The site on this target, a hydrogenase maturation protease from Chloroflexota, posed a mixed chemical problem. Exposed leucines and phenylalanines lay among acidic and basic side chains and loop backbone, so a binder had to cover greasy patches while finding partners for the polar groups between them.

Target sequence: MKTLVLGLGNPLLCDDAVGLHTVRRLQPLLSGAADVEVDEDYRGGLRLMERLIGFDRAIIVDAICSGAAPGTVHRLSPDGIPTQHSASAHDANLRTALEFGRQAGAQLPADDRILLIGIEASDVLSFRESLTPEVQAAIPGAVRMILEELEAGRGKT

Starting binder, an 87-residue helical minibinder: MSEKQEKYVKYVRGKLSNIMDEFFIEYIGSGDIEEVADEFERKAREFVEDFKKEINPEDAEELSDDFEELIEEDRELLYLYLEIYRR

Backbone model:
């Protein structure tokens, strides 16, 4: 099984970078795992879909604005992506992009093999490089959740 | 290119990709792909010019060609996607 762990975000929009920070924490923990690739990206939609080609499974880490308390960590499938995204819509087009990629014959993970880890953001509009405190505090829990998911997935095909 | 300038390029690249995706979703199936690509370019350039006003003028000048290249890449990609995925 080949798994991609991908952090999404824009590094200059405050909490929008939380996915990037999360996977940077994961990188040293997974450096010896030949079945797991860890990466960062700044692009959603079609470009994101294309990044998933050739993987059996994907875990995507991104900021989410769903109305929950900042720092809440969500587990979502592509079907469960909230439709009310505001400034950080990286995931809003993913379901549609997957549909087009599959119609074109791309070898993409099945929906039940794509997991979104959404970290509830407080501020994705301010032009700054640091996270808000409550969002930064969520990262250790998100890291643990991802590691647990990777370990559970190794028992399945 | 400095570390700060690389972050500006990544920021613009991400924003342009989002704009491109919105155009694809909105206009897939349109009869005039060239017009869609031209409108994307106008919107993308509007964003880039606005962003250049928010960074120091020396960085804006030094990165102007990089930003133009990003616009051209995503315009070409949008055109290709609209052709490939046309029903």
């Amino acid at each position: 099984m080949k798994t991609l762990v991908l952090g999404l975000g824009n590094p200059l929009l405050c909490d929008d970078a939380v996915g990037l920070h999360t996977v940077r924490r994961l990188q040293p923990l997974l450096s010896g795992a030949a079945d797991v690739e860890v990466d960062e990206d700044y692009r959603g939609g079609l470009r994101l879909m294309e990044r998933l080609i050739g993987f059996d499974r994907a875990i995507i880490v991104d900021a989410i604005c769903s109305g929950a308390a900042p720092g809440t960590v969500h587990r979502l499938s592509p079907d469960g992506i909230p439709t009310q995204h505001s400034a950080s819509a990286h995931d809003a087009n993913l379901r549609t992009a997957l549909e087009f990629g599959r119609q074109a014959g791309a070898q993409l993970p099945a929906d039940d093999r794509i997991l979104l880890i959404g970290i509830e953001a407080s501020d994705v509009l301010s032009f700054r490089e640091s996270l808000t405190p409550e969002v930064q505090a969520a990262i250790p829990g998100a890291v643990r959740m991802i590691l647990e998911e990777l370990e559970a997935g190794r028992g399945k095909t | 290119m400095s570390e700060k300038q690389e972050k500006y390029v990544k920021y613009v690249r991400g924003k342009l990709s989002n704009i491109m995706d919105e155009f694809f979703i909105e206009y897939i199936g349109s009869g005039d792909i060239e017009e869609v690509a031209d409108e994307f370019e106008r919107k993308a350039r509007e964003f880039v010019e606005d962003f250049k006003k928010e960074i120091n003028p020396e960085d804006a000048e030094e990165l102007s060609d990089d930003f133009e290249e990003l616009i051209e890449e995503d315009r070409e990609l949008l055109y290709l996607y609209l052709e490939i995925y046309r029903r």

All structures and binding changes described here were computed, and none was checked by measurement.

At the start, binder helix 1 ran from the target's Leu12 and Glu129, past Tyr42 and Arg43, to Leu46 and Phe100. Helix 3 lay against target Arg47 and Glu50, and helix 2 reached target Phe127. Each design was built on the best one so far, the incumbent, and compared with it.

## Design 1: E22P

Binder Glu22, in helix 1, had no steady contact with the target. As a result of E22P, much of the predicted affinity was lost, and the incumbent stayed.

The variant gave no reliable bound arrangement. Proline lacks the amide hydrogen that a helix uses for hydrogen bonding, so it may have disturbed the main binding helix.

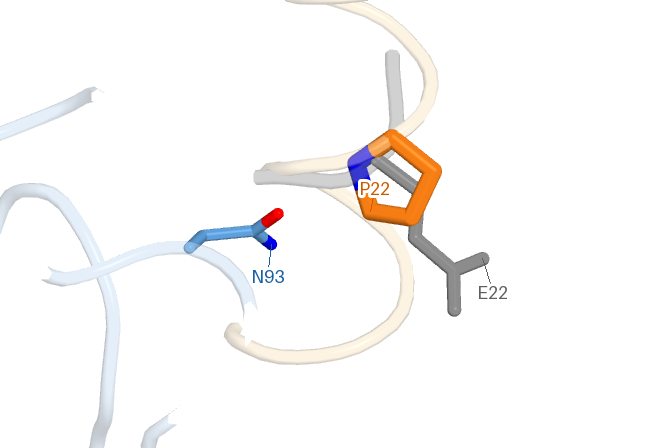
E22P near target Asn93, with the variant laid onto the earlier design's pose; in close-ups the old side chain is gray, the new one orange and target residues blue. These views use one predicted model apiece and draw its polar contacts as dashes; some don't hold up in repeat predictions, and the text doesn't count them.

## Design 2: M20K

Binder Met20, also in helix 1, only grazed target Arg47. The model output for M20K was severely impaired binding, and the change was dropped.

Again the binder could not be placed with confidence. Lysine may have brought a positive charge too near Arg47, or removed hydrophobic packing that supported the helix.

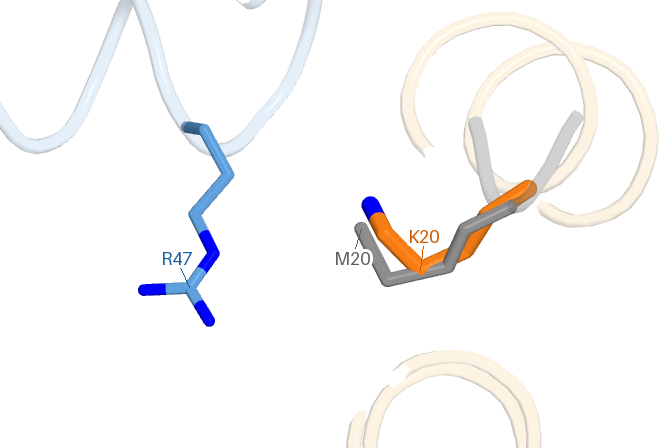
M20K beside target Arg47.

## Design 3: Y8Q+N18D+E22D

All three changes fell in helix 1. Binder Tyr8 rested on target Leu12, Asn18 brushed target His90, and Glu22 had no regular partner. The Y8Q+N18D+E22D variant probably bound the target better, by prediction, and became the incumbent.

Gln8 still lay against Leu12, so that contact did not require a ring. Asp18 lightly touched target Gly44, and Asp22 formed a hydrogen bond with target Asn93. That bond may have helped, but no change was tested alone and the credit could not be divided.

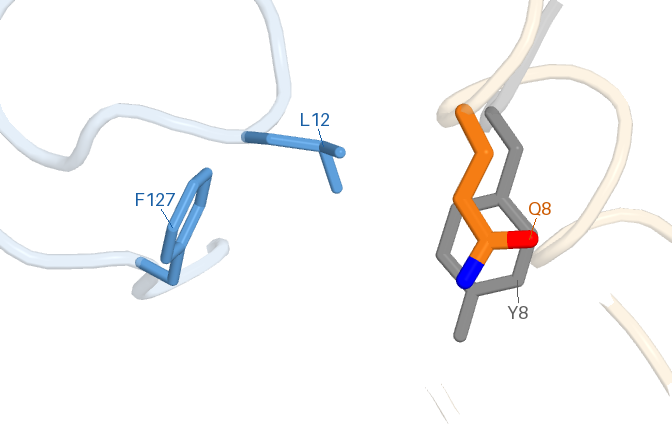
Y8Q with target Leu12 and Phe127.

## Design 4: K4L

Binder Lys4, near the start of helix 1, made no lasting target contact. According to the prediction, K4L made the binder better at holding the target, and it was carried forward.

Leu4 just reached target Leu12 and Glu129. Leucine favors helices and may have added a little hydrophobic cover beside Leu12, though such faint contacts hardly explained the gain.

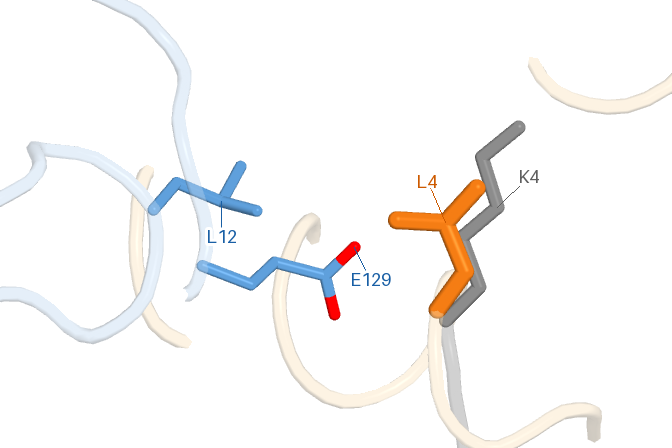
K4L with target Leu12 and Glu129.

## Design 5: R13E

Binder Arg13, in helix 1, lay against target Tyr42 and Arg43, putting two positive charges close together. In the R13E variant, predicted recognition of the target improved over the incumbent, which it replaced.

Glu13 stayed against Arg43 and formed a salt bridge with it. Turning repulsion into attraction was the likely benefit, apparently outweighing the new proximity to acidic target Asp41. Elsewhere, binder Lys10 gained a hydrogen bond to Tyr42, binder Glu73 gained a backbone hydrogen bond with target Arg47, and binder Asp74 regained the salt bridge to Arg47 seen at the start.

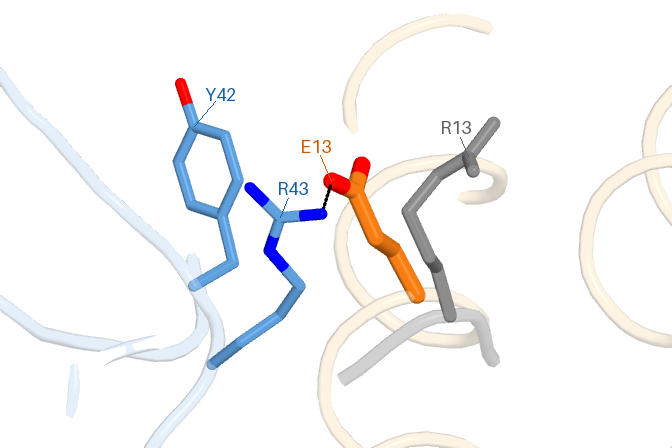
R13E with target Tyr42 and Arg43.

## Design 6: E54K

Binder Glu54, in helix 2, had no consistent contact with the target. The model said E54K left the interface about as strong as before, so the incumbent stood.

Lys54 skimmed target Phe127, and binder Tyr85 picked up contact with target Gln103. With no charged partner on the target, the sign of this residue seemed to matter little.

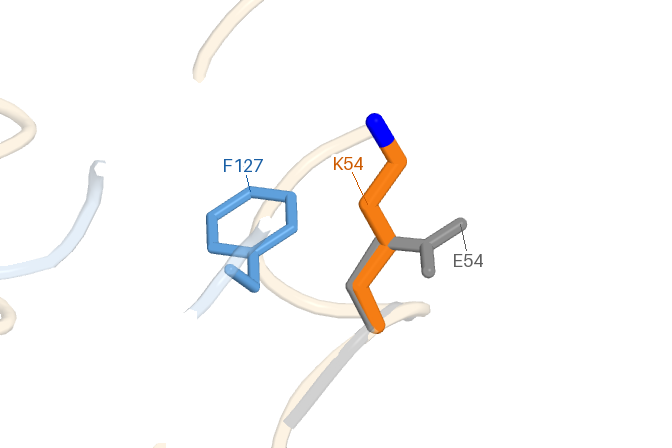
E54K near target Phe127.

## Design 7: K10I

Binder Lys10, in helix 1, lay across target Pro11 and Tyr42 and hydrogen-bonded to the tyrosine. As a result of K10I, predicted affinity fell sharply, and lysine was kept.

Ile10 touched both residues but could not supply the hydrogen bond, and the backbone bond between binder Glu73 and target Arg47 also disappeared. The position seemed to need lysine's polar tip as well as its hydrocarbon stem.

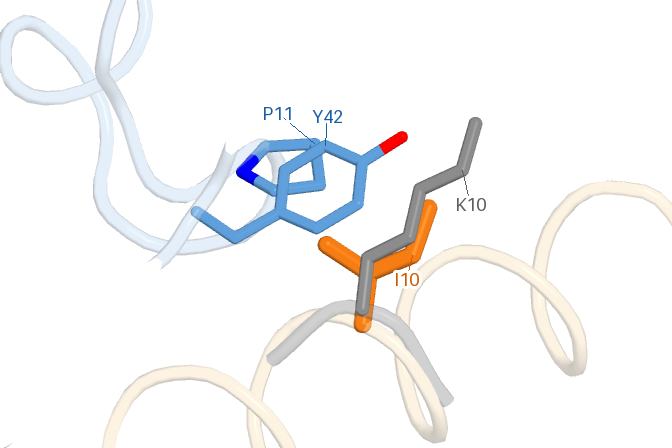
K10I with target Pro11 and Tyr42.

## Design 8: S64A

Binder Ser64 sat in helix 3, clear of the target. The model output for S64A was essentially unaltered binding, and the change was not adopted.

Ala64 made no steady contact either. Exchanging two small side chains away from the interface presumably gave the target little to respond to.

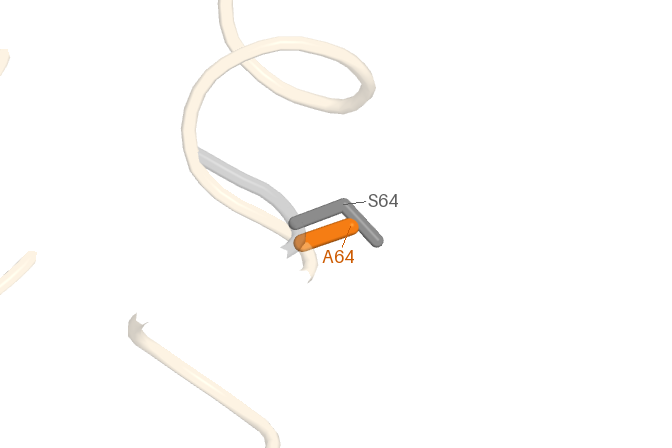
S64A, with no target residue close enough to be drawn.

## Design 9: K10W

This design returned to binder Lys10, with its packing on target Pro11 and Tyr42 and its bond to the latter. The K10W variant probably bound worse, going by the prediction, and was set aside.

Trp10 lay against both residues without forming the hydrogen bond. The loss was smaller than with isoleucine, perhaps because the broad ring offered some compensating packing. Both replacements suggested that surface contact alone could not stand in for lysine.

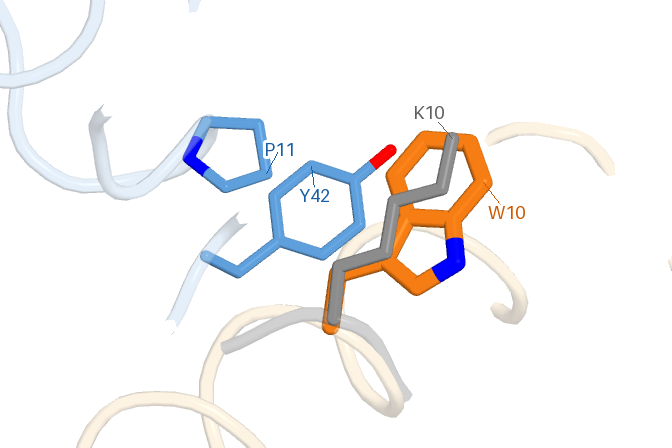
K10W with target Pro11 and Tyr42.

## Design 10: K10I+S64A+L70I

Binder Lys10 was bonded to target Tyr42 and touched Pro11, while Ser64 and Leu70 in helix 3 had no steady target contacts. According to the prediction, K10I+S64A+L70I made the binder far worse at holding the target, and the incumbent remained.

Ile10 again packed without the hydrogen bond, and Ala64 and Ile70 stayed clear of the target. Binder Glu13 gave up its packing on target Arg43 to touch and hydrogen-bond with Tyr42. Binder Glu73 lost its bond with target Arg47, and binder Tyr81 lost contact with target Met49. K10I alone had caused a large predicted loss, making it the likely cause here.

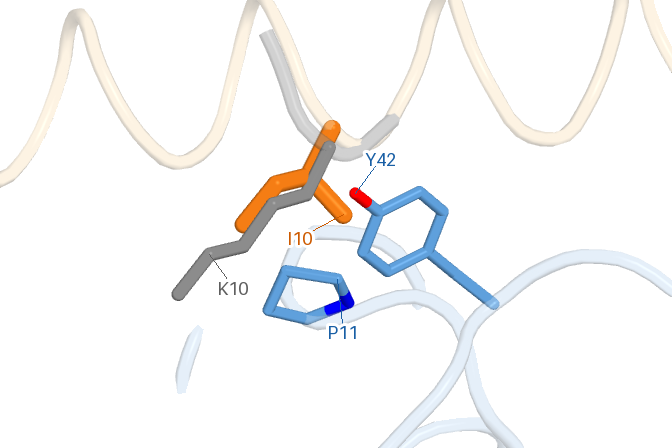
K10I, from the combined design, with target Pro11 and Tyr42.

## Design 11: K15D+F24V+D74E

In helix 1, binder Lys15 grazed target Asn10 and Leu13, and Phe24 spanned target Leu46 and Phe100. In helix 3, Asp74 was salt-bridged to target Arg47. In the K15D+F24V+D74E variant, predicted recognition was much poorer than in the incumbent, and none of the changes was kept.

Asp15 brushed only Asn10, and Glu74 preserved the salt bridge. The smaller Val24 retained Leu46 but no longer reached Phe100. Binder Lys10, Tyr11 and Glu73 lost their hydrogen bonds to target Tyr42, Asn10 and Arg47, respectively. New bonds from binder Glu13 to Tyr42 and Asp22 to target Asn93 evidently did not compensate. Lost aromatic packing was a plausible contributor, but the changes were not separated.

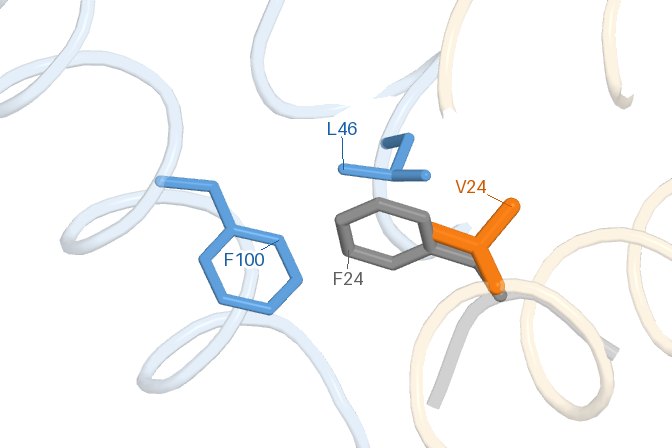
F24V with target Leu46 and Phe100.

## Design 12: A44G

Binder Ala44, in helix 2, did not engage the target. The model said A44G left the strength of the interface roughly intact, and the incumbent was retained.

Gly44 was likewise out of contact. Glycine tends to loosen helices, and the backbone hydrogen bond between binder Tyr11 and target Asn10 lapsed, but no clear predicted cost followed.

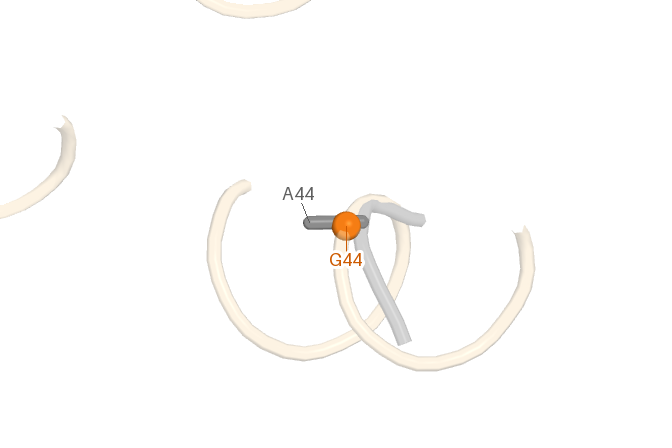
A44G, with no target residue near enough to be drawn.

## Design 13: R42K

Binder Arg42 was another helix 2 residue without a steady target partner. As a result of R42K, predicted affinity was neither gained nor lost to any clear degree, and arginine stayed.

Lys42 remained off the interface and preserved the charge, which probably explained the indifference.

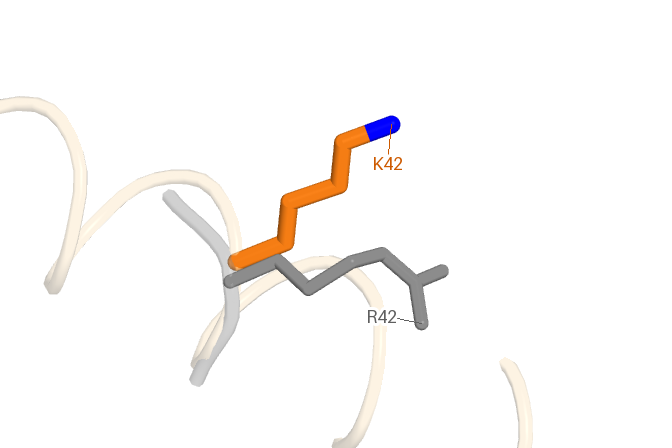
R42K, with no target residue within drawing range.

## Design 14: K7L

Binder Lys7, in helix 1, lay along target Pro11, Leu12 and Glu129 and formed a salt bridge with the glutamate. The model output for K7L was impaired binding, so the change was discarded.

Leu7 touched the same three residues, and binder Asp21 gained contact with target Asn93, but the salt bridge was gone. As at position 10, lysine appeared to do two jobs, and a hydrophobic substitute did only one.

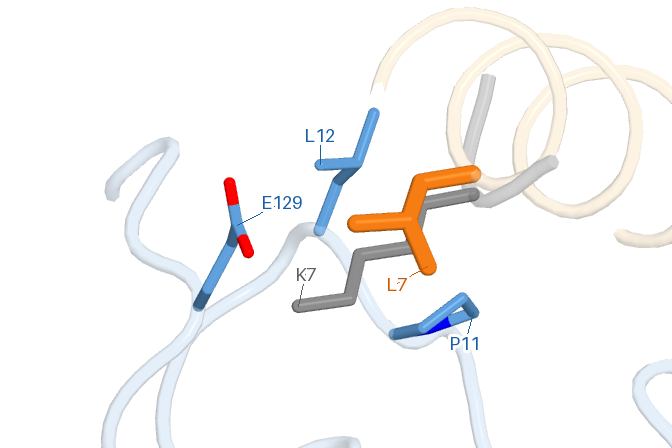
K7L with target Pro11, Leu12 and Glu129.

## Design 15: D21S+D22P+L77F

In helix 1, binder Asp21 sat against target Gly45 and hydrogen-bonded to the backbone of Leu46, while Asp22 now only grazed target Asn93. Leu77, in helix 3, rested on target Arg47. The D21S+D22P+L77F variant probably bound worse, as modelled, and did not displace the incumbent.

Ser21 lost the backbone bond and merely brushed Gly45, Leu46 and Asn93, and Pro22 had no steady contact. Phe77 spread across target Leu46, Arg47 and Glu50, while binder Glu73 lost its bond with Arg47. The missing bonds or the proline could have been responsible. Unlike Design 1, this variant kept a defined pose, so proline at 22 was not equally disruptive in every setting.

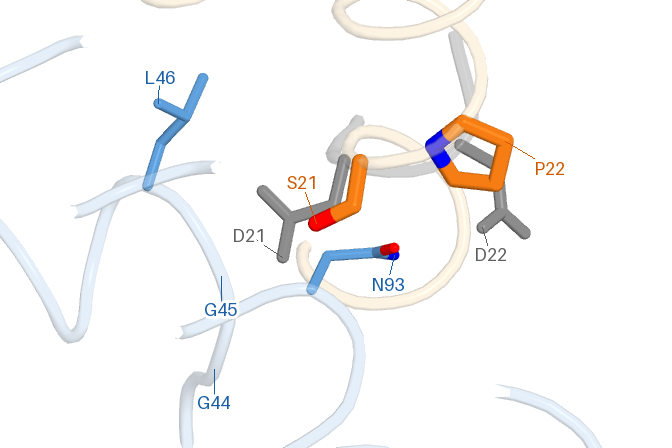
D21S and D22P with target Gly44, Gly45, Leu46 and Asn93.

## What the target wanted

The best was Design 5, carrying K4L+Y8Q+R13E+N18D+E22D. Its interface was modelled with confidence, and its predicted binding was far better than that of the starting binder.

Final sequence: MSELQEKQVKYVEGKLSDIMDDFFIEYIGSGDIEEVADEFERKAREFVEDFKKEINPEDAEELSDDFEELIEEDRELLYLYLEIYRR

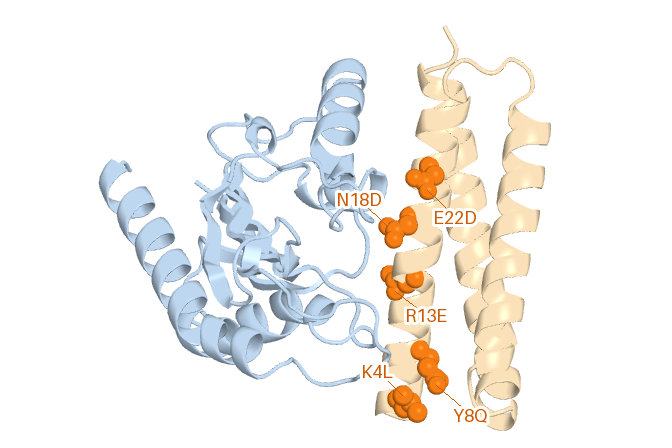
The whole final complex, with the target pale blue, the binder pale orange and side chains that differ from the start as orange spheres.

The predictions favored a helix 1 that combined packing with matched polar groups: lysine at 7 for target Glu129, lysine at 10 for target Tyr42, and glutamate at 13 for target Arg43. They also favored leucine at 4 and methionine at 20, which finally lay against target Leu46. Gln8, Asp18 and Asp22 were supported only as a set.

Other interface positions were untested or changed only in combination. Binder Tyr11 covered target Leu12, Leu13 and Phe127, Asp21 bonded to the Leu46 backbone, and Phe24 bridged Leu46 and Phe100. In helix 3, Glu73, Asp74 and Leu77 surrounded target Arg47, while Tyr81 bonded to Glu50 and Tyr85 met Phe100.

The predictions disfavored hydrophobic replacements at binder positions 7 and 10, positive charge at 13 or 20, and proline at 22. The changes tried at 42, 44, 54 and 64, at or beyond the edge of the interface, made little difference.